Biochemist: The target is UPF0235 protein MJ0618 from Methanocaldococcus jannaschii: MIEKIIKESREGVLIDIDVQANAKKNEIVGINEWRKRLSIKIKAPATEGKANKEIIKFFKEIFKKDVEIVSGKLNPQKTVLIGDIKKDEVIEILKRYL

The starting minibinder is: SFERKLERLRDYVIVAIPQADVEPGVEEMEEVRRLASEILREIESGGIDERKLLKLAEKFRERLKKSGEFSSIVIEAVEEAIEELRRRQ

In silico complex, binder last:
């Protein structure tokens, strides 16, 4: 389940996400099993720069690690890198929201 | 080492290969995905053709930059692999 939307790398953990911008609050909605992505809502406008900045802030608050959007900068389907963290820790943290 | 750079390349090539892409993308993204798949297949083969991999990686770098979709960490991983492959020629 969660294992299918995350991948480990040497720099940390990659998470595949699907973003709904212009929401009232930042939240993890659930896993879209068909798209194999973590569905999130972001309280920033749909313009790529503003939503991307808010996504980074949201994941930094959750994981307490550096965060970078590594792909999908112009697309609602994105991949984020959570730095200096292990796959098992990411799974444990995400379970709190799912 | 060469092995470490190939492993890093593998990690970031995978982000260009969507697991469930049901909509056609723009032409640059389609080519990015195709090149990423070819690179991954070559890395995971039992005998890497380094000359072929270099040519694929050079094309991949070009397409990644043109797409505007990928961060510098992805491009850096590809560039490091290219530099090492060139040194080994």
């Amino acid at each position: 389940m969660i294992e299918k939307i995350i991948k480990e790398s040497r720099e940390g953990v990659l998470i595949d996400i699907d973003v709904q911008a212009n929401a009232k609050k930042n939240e993890i909605v659930g896993i879209n099993e068909w798209r194999k992505r973590l569905s999130i809502k972001i309280k920033a406008p749909a313009t790529e720069g503003k939503a991307n900045k808010e996504i980074i802030k949201f994941f930094k608050e959750i994981f307490k690690k550096d965060v970078e959007i590594v792909s999908g900068k112009l697309n609602p389907q994105k991949t984020v890198l959570i730095g200096d963290i292990k796959k098992d820790e990411v799974i444990e943290i995400l379970k709190r929201y799912l | 080492s060469f092995e470490r750079k190939l492993e890093r390349l593998r990690d970031y090539v995978i982000v260009a290969i969507p697991q469930a892409d049901v909509e056609p993308g723009v032409e640059e993204m389609e080519e990015v995905r195709r090149l990423a798949s070819e690179i991954l297949r070559e890395i995971e083969s039992g005998g890497i053709d380094e000359r072929k991999l270099l040519k694929l990686a050079e094309k991949f770098r070009e397409r990644l930059k043109k797409s505007g979709e990928f961060s510098s960490i992805v491009i850096e991983a590809v560039e490091e692999a290219i530099e090492e492959l060139r040194r080994r020629q």

Structural biologist: Every structure and outcome here is a prediction, with no experiment behind it.

Biochemist: What do the binder mutations Y12→F, Q19→E and F70→Y do to affinity?

Structural biologist: They lower predicted affinity. Without its hydroxyl, residue 12 loses a hydrogen bond to target E11, and it also leaves target L14. E19 gains a salt bridge to target K7, and Y70 still rests against target S71. No single mutation can be blamed.

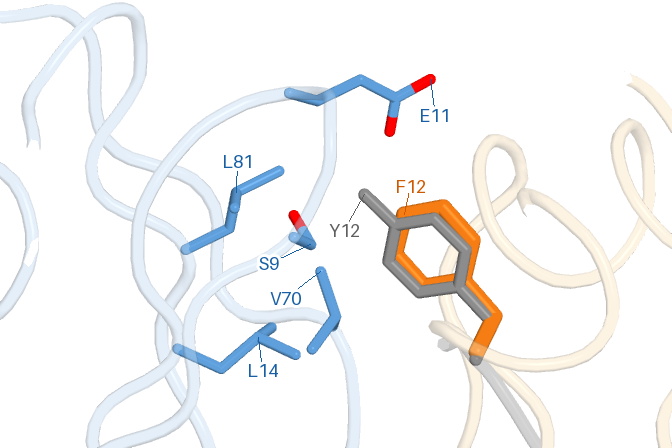
Y12→F, old side chain gray and new orange, with target E11 and L14 in blue. Only one of the repeated predictions is pictured each time, with dashes for its possible hydrogen bonds; only those that persist from model to model count as bonds in the text.

Biochemist: Is binding better after V15→W, Q19→E and E69→G, or not?

Structural biologist: It's predicted to be far worse. V15 originally nestles against target L14 and S71, and E69 hydrogen-bonds to the target's G72–L74 loop. The mutant can't be placed reliably, so its contacts are unknown.

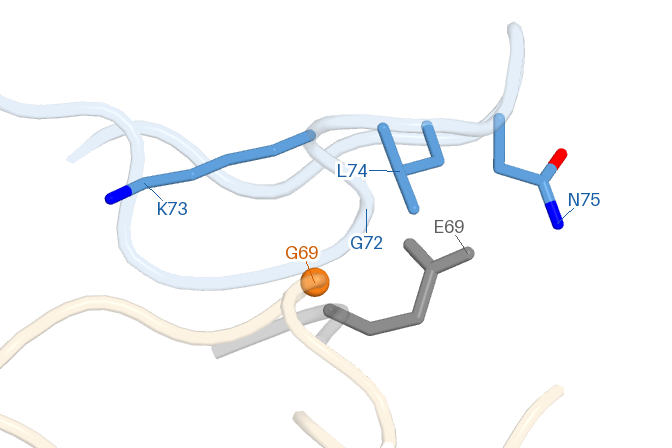
E69→G beside target G72, K73 and L74.

Biochemist: Are D11→W, V22→W and G68→I likely to strengthen binding?

Structural biologist: No, they probably weaken it greatly. D11 touches target S9, V22 meets target W34, and G68 grazes the target loop. With all three enlarged, no dependable binding mode emerges, perhaps because of crowding.

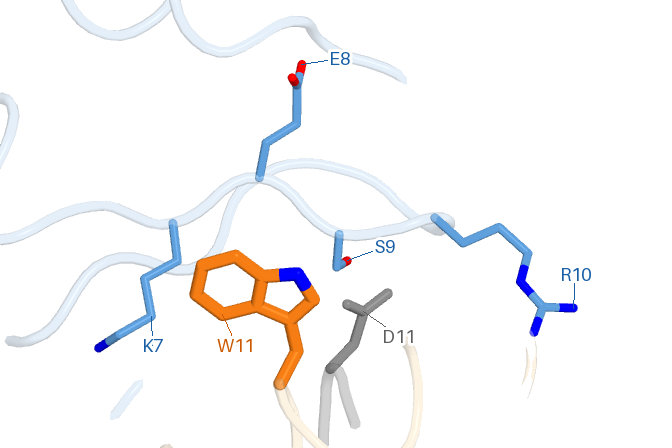
D11→W near target K7, S9 and R10.

Biochemist: What does E69→M alone do?

Structural biologist: It lowers computed affinity. The main-chain hydrogen bonds with target G72 and K73 survive, but methionine can't replace glutamate's side-chain bonds to the backbone of target K73 and L74. That suggests a polar tip matters here.

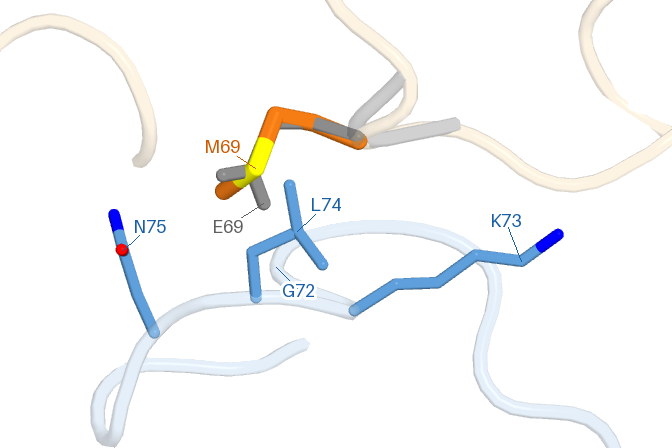
E69→M beside target G72 through N75.

Biochemist: Is binding better with just V15→W?

Structural biologist: No, far worse in the prediction. Valine fits between the binder's first helix and target L14 and S71, whereas tryptophan leaves no convincing complex. It is probably too big, and could by itself account for the second trial.

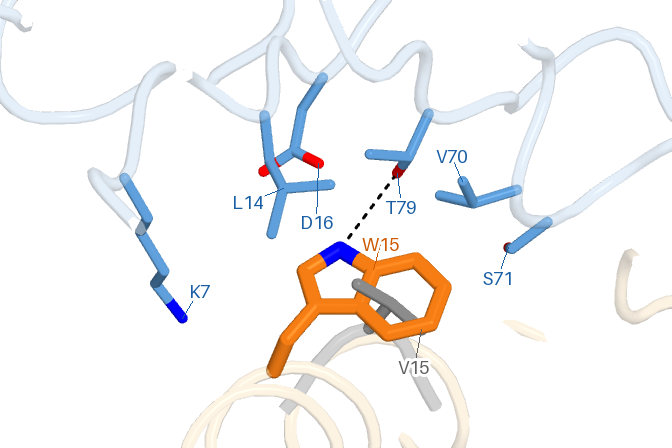
V15→W with target L14, S71 and T79.

Biochemist: Is I73→D likely to strengthen binding?

Structural biologist: No, it probably weakens it. I73, on the fourth helix, lies against target E11, E68 and V70. Aspartate keeps only the E68 contact, bringing negative charges together where they presumably repel.

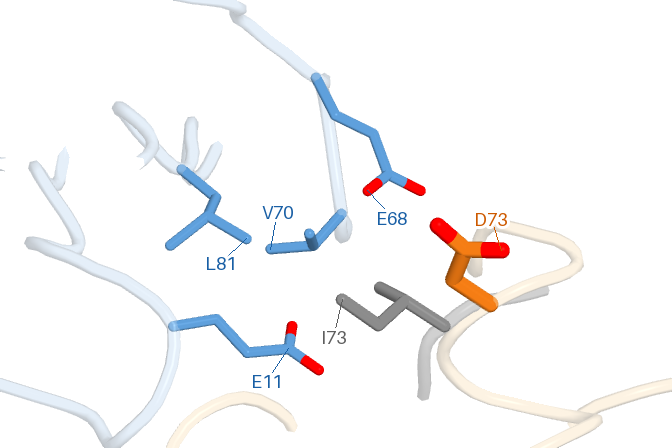
I73→D with target E11, E68 and V70.

Biochemist: What do Q19→D and V22→M do to affinity?

Structural biologist: Nothing meaningful; modelled affinity holds steady, so the starting design remains the template. The two positions give up their contacts with target K36 and W34, while binder D21 gains a salt bridge to target R35, which may compensate.

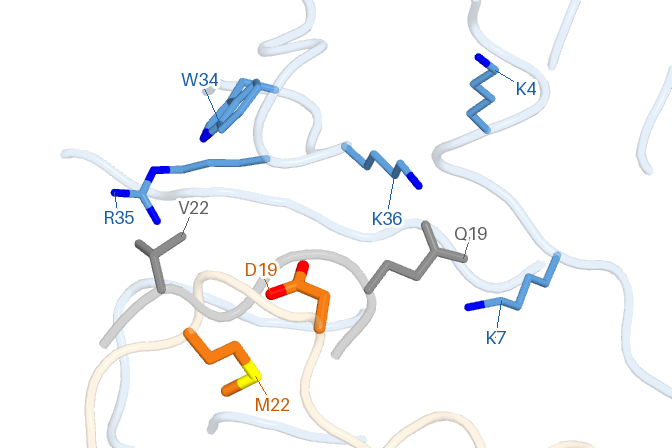
Q19→D and V22→M near target W34, R35 and K36.

Biochemist: Is binding better after Y12→F and I73→R, or not?

Structural biologist: Better, yes, by prediction, and this becomes the template. Where isoleucine only packed, R73 forms salt bridges with target E11 and E68, and it also touches target L81. F12 again loses the hydrogen bond to target E11. Charge pairing is the likelier explanation, given the aspartate result, though this trial doesn't separate the mutations.

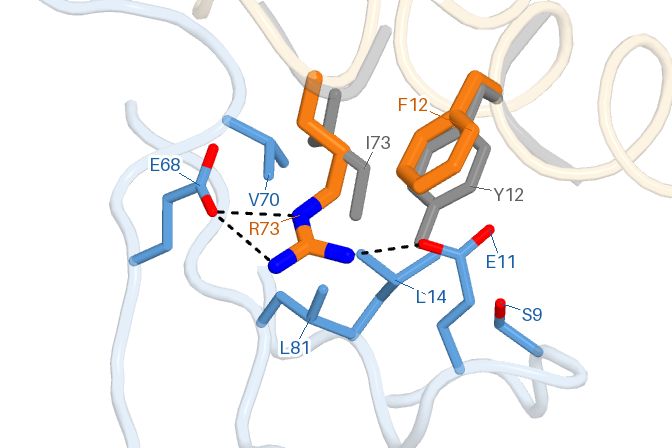
I73→R and Y12→F with target E11, E68 and L81.

Biochemist: Are V22→A, R63→A and E69→Q likely to strengthen binding?

Structural biologist: Yes, likely, and all three join the template. Residue 22 trades target W34 for Q77, while binder Q19 leaves target K36 and hydrogen-bonds to target S71. Q69 preserves glutamate's bonds to the loop, and residue 63 has no lasting contact either way. The resettled end of the first helix may help, but the credit can't be divided.

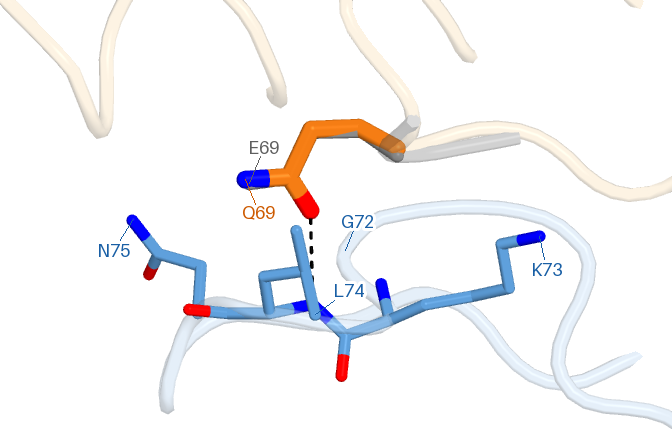
E69→Q beside target G72, K73 and L74.

Biochemist: What do Q19→E and R73→D do to affinity?

Structural biologist: They sharply lower predicted affinity. The template's Q19 hydrogen-bonds to target S71 and the backbone of target G72 and Q77, while R73 pairs with two target glutamates. The mutant has no trustworthy placement, but losing a hydrogen-bond donor and reversing that charge could both hurt.

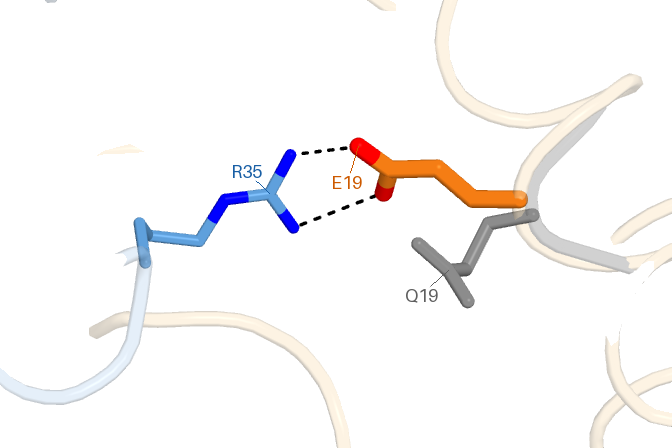
Q19→E near target R35, with the old binder laid onto the new pose.

Biochemist: Is binding better after D11→E, Q19→E and Q69→G?

Structural biologist: No, it's computed to be much worse. Glycine retains only the main-chain bonds to the target loop. E19 loses hydrogen bonds to target S71 and Q77, though it gains one to target N75. The binder's new E11 bonds to target S9 but approaches the target's own E11, a like charge, and binder E7 loses its salt bridge to target R10.

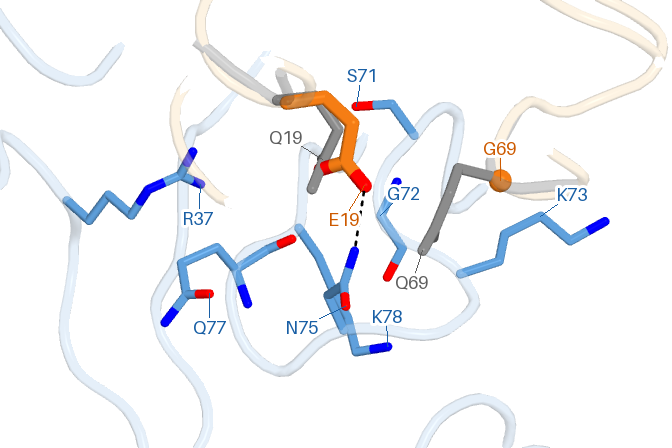
Q19→E and Q69→G with target S71, G72, N75 and Q77.

Biochemist: Is P18→T likely to strengthen binding?

Structural biologist: Yes, likely, so it enters the template. The contacts don't explain why: P18 has a backbone hydrogen bond to target R37, whereas threonine merely brushes target D16 and R37. Removing proline might relax the first helix.

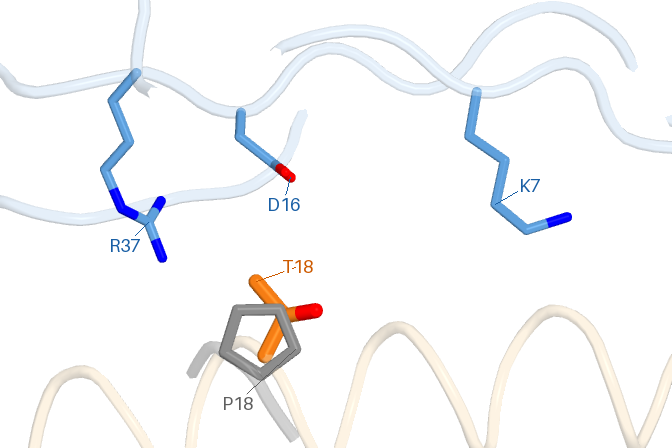
P18→T near target K7, D16 and R37.

Biochemist: What do V15→R, T18→E and Q69→G do to affinity?

Structural biologist: Expected affinity falls steeply, and no credible complex remains to inspect. The template's V15 sits against target L14 and T79, where arginine may be too large. But glycine also removes Q69's side-chain bonds, and E18 could bring negative charge near target D16.

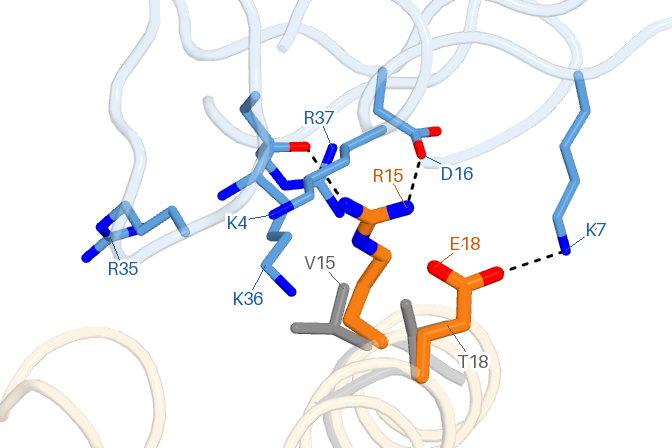
V15→R and T18→E near target K7, D16 and R37, with the old binder laid onto the new pose.

Biochemist: Is binding better after G68→M and Q69→V, or not?

Structural biologist: It's worse, as modelled. Methionine, like glycine, only skims the target loop. Valine keeps the main-chain pairing and touches target L74, but lacks glutamine's side-chain hydrogen bonds, echoing E69→M.

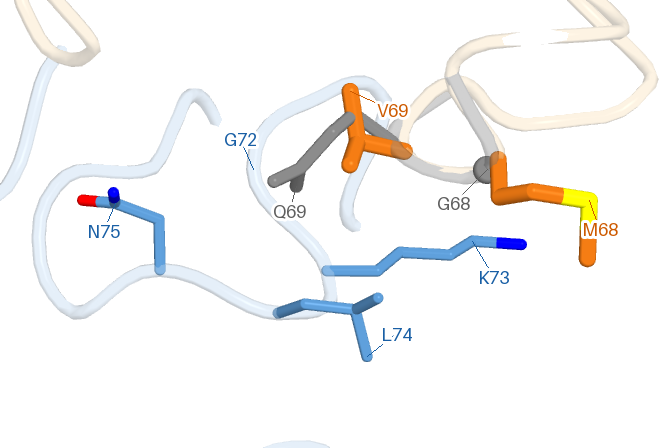
Q69→V and G68→M beside target G72 through N75.

Biochemist: Are I14→E, Q19→E and G68→E likely to strengthen binding?

Structural biologist: No, they probably weaken it. Residue 14 turns its packing against target K7 into a salt bridge, and binder residue 68 still hardly makes contact. E19 exchanges hydrogen bonds with target S71, G72 and Q77 for one with N75, which may outweigh the new charge pair.

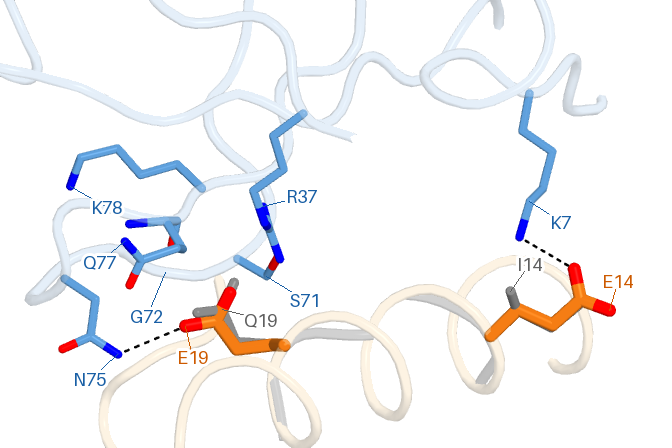
Q19→E and I14→E with target K7, S71, N75 and Q77.

Biochemist: What do Q69→G, R73→N and V74→I do to affinity?

Structural biologist: They lower it in the prediction. Residue 69 again keeps just its main-chain bonds, and N73 offers target E11 and E68 hydrogen bonds instead of salt bridges. Either loss could matter. I74 leans on target V70 as valine does.

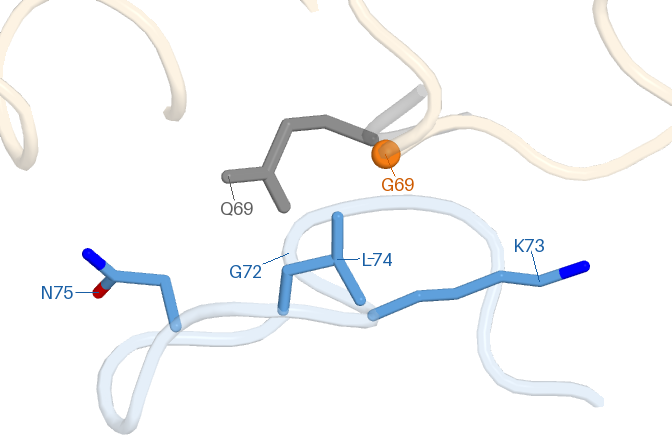
Q69→G beside target G72, K73 and L74.

Biochemist: Which design is best overall?

Structural biologist: The template carrying Y12→F, P18→T, V22→A, R63→A, E69→Q and I73→R. It has a confidently modelled interface and is predicted to bind far better than the starting design: SFERKLERLRDFVIVAITQADAEPGVEEMEEVRRLASEILREIESGGIDERKLLKLAEKFREALKKSGQFSSRVIEAVEEAIEELRRRQ

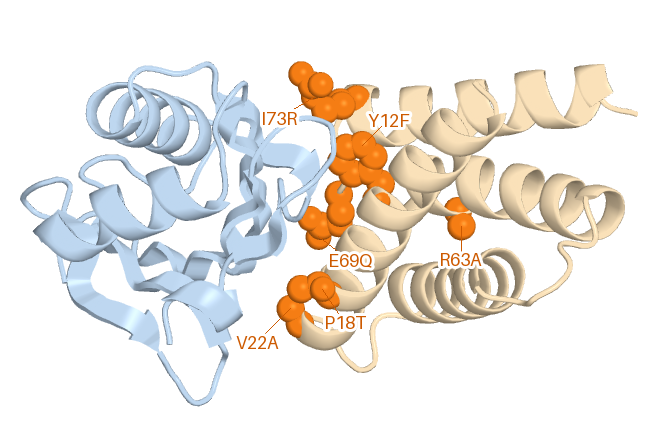
The final complex, target pale blue and binder pale orange, with mutated side chains as orange spheres.

Biochemist: So what does this target want from a binder?

Structural biologist: The predictions favor a binder loop that pairs backbone to backbone, residue 69 with target G72 and K73, and residue 71 with target V70. Glutamine or glutamate at 69 adds side-chain bonds to the target loop. At binder position 73 they favor arginine, which reaches target E11 and E68.

Along the first helix, they favor compact valine at 15 and threonine over proline at 18. The best design also keeps Q19 bonding to target S71, G72 and Q77, and salt bridges from E7 and R8 to target R10 and E11, although neither charged position is varied.

They argue against bulk at binder position 15, aspartate at 73, and side chains at 69 that can't hydrogen-bond. Glutamate at 19 also looks unfavorable, but it only ever appears alongside other mutations.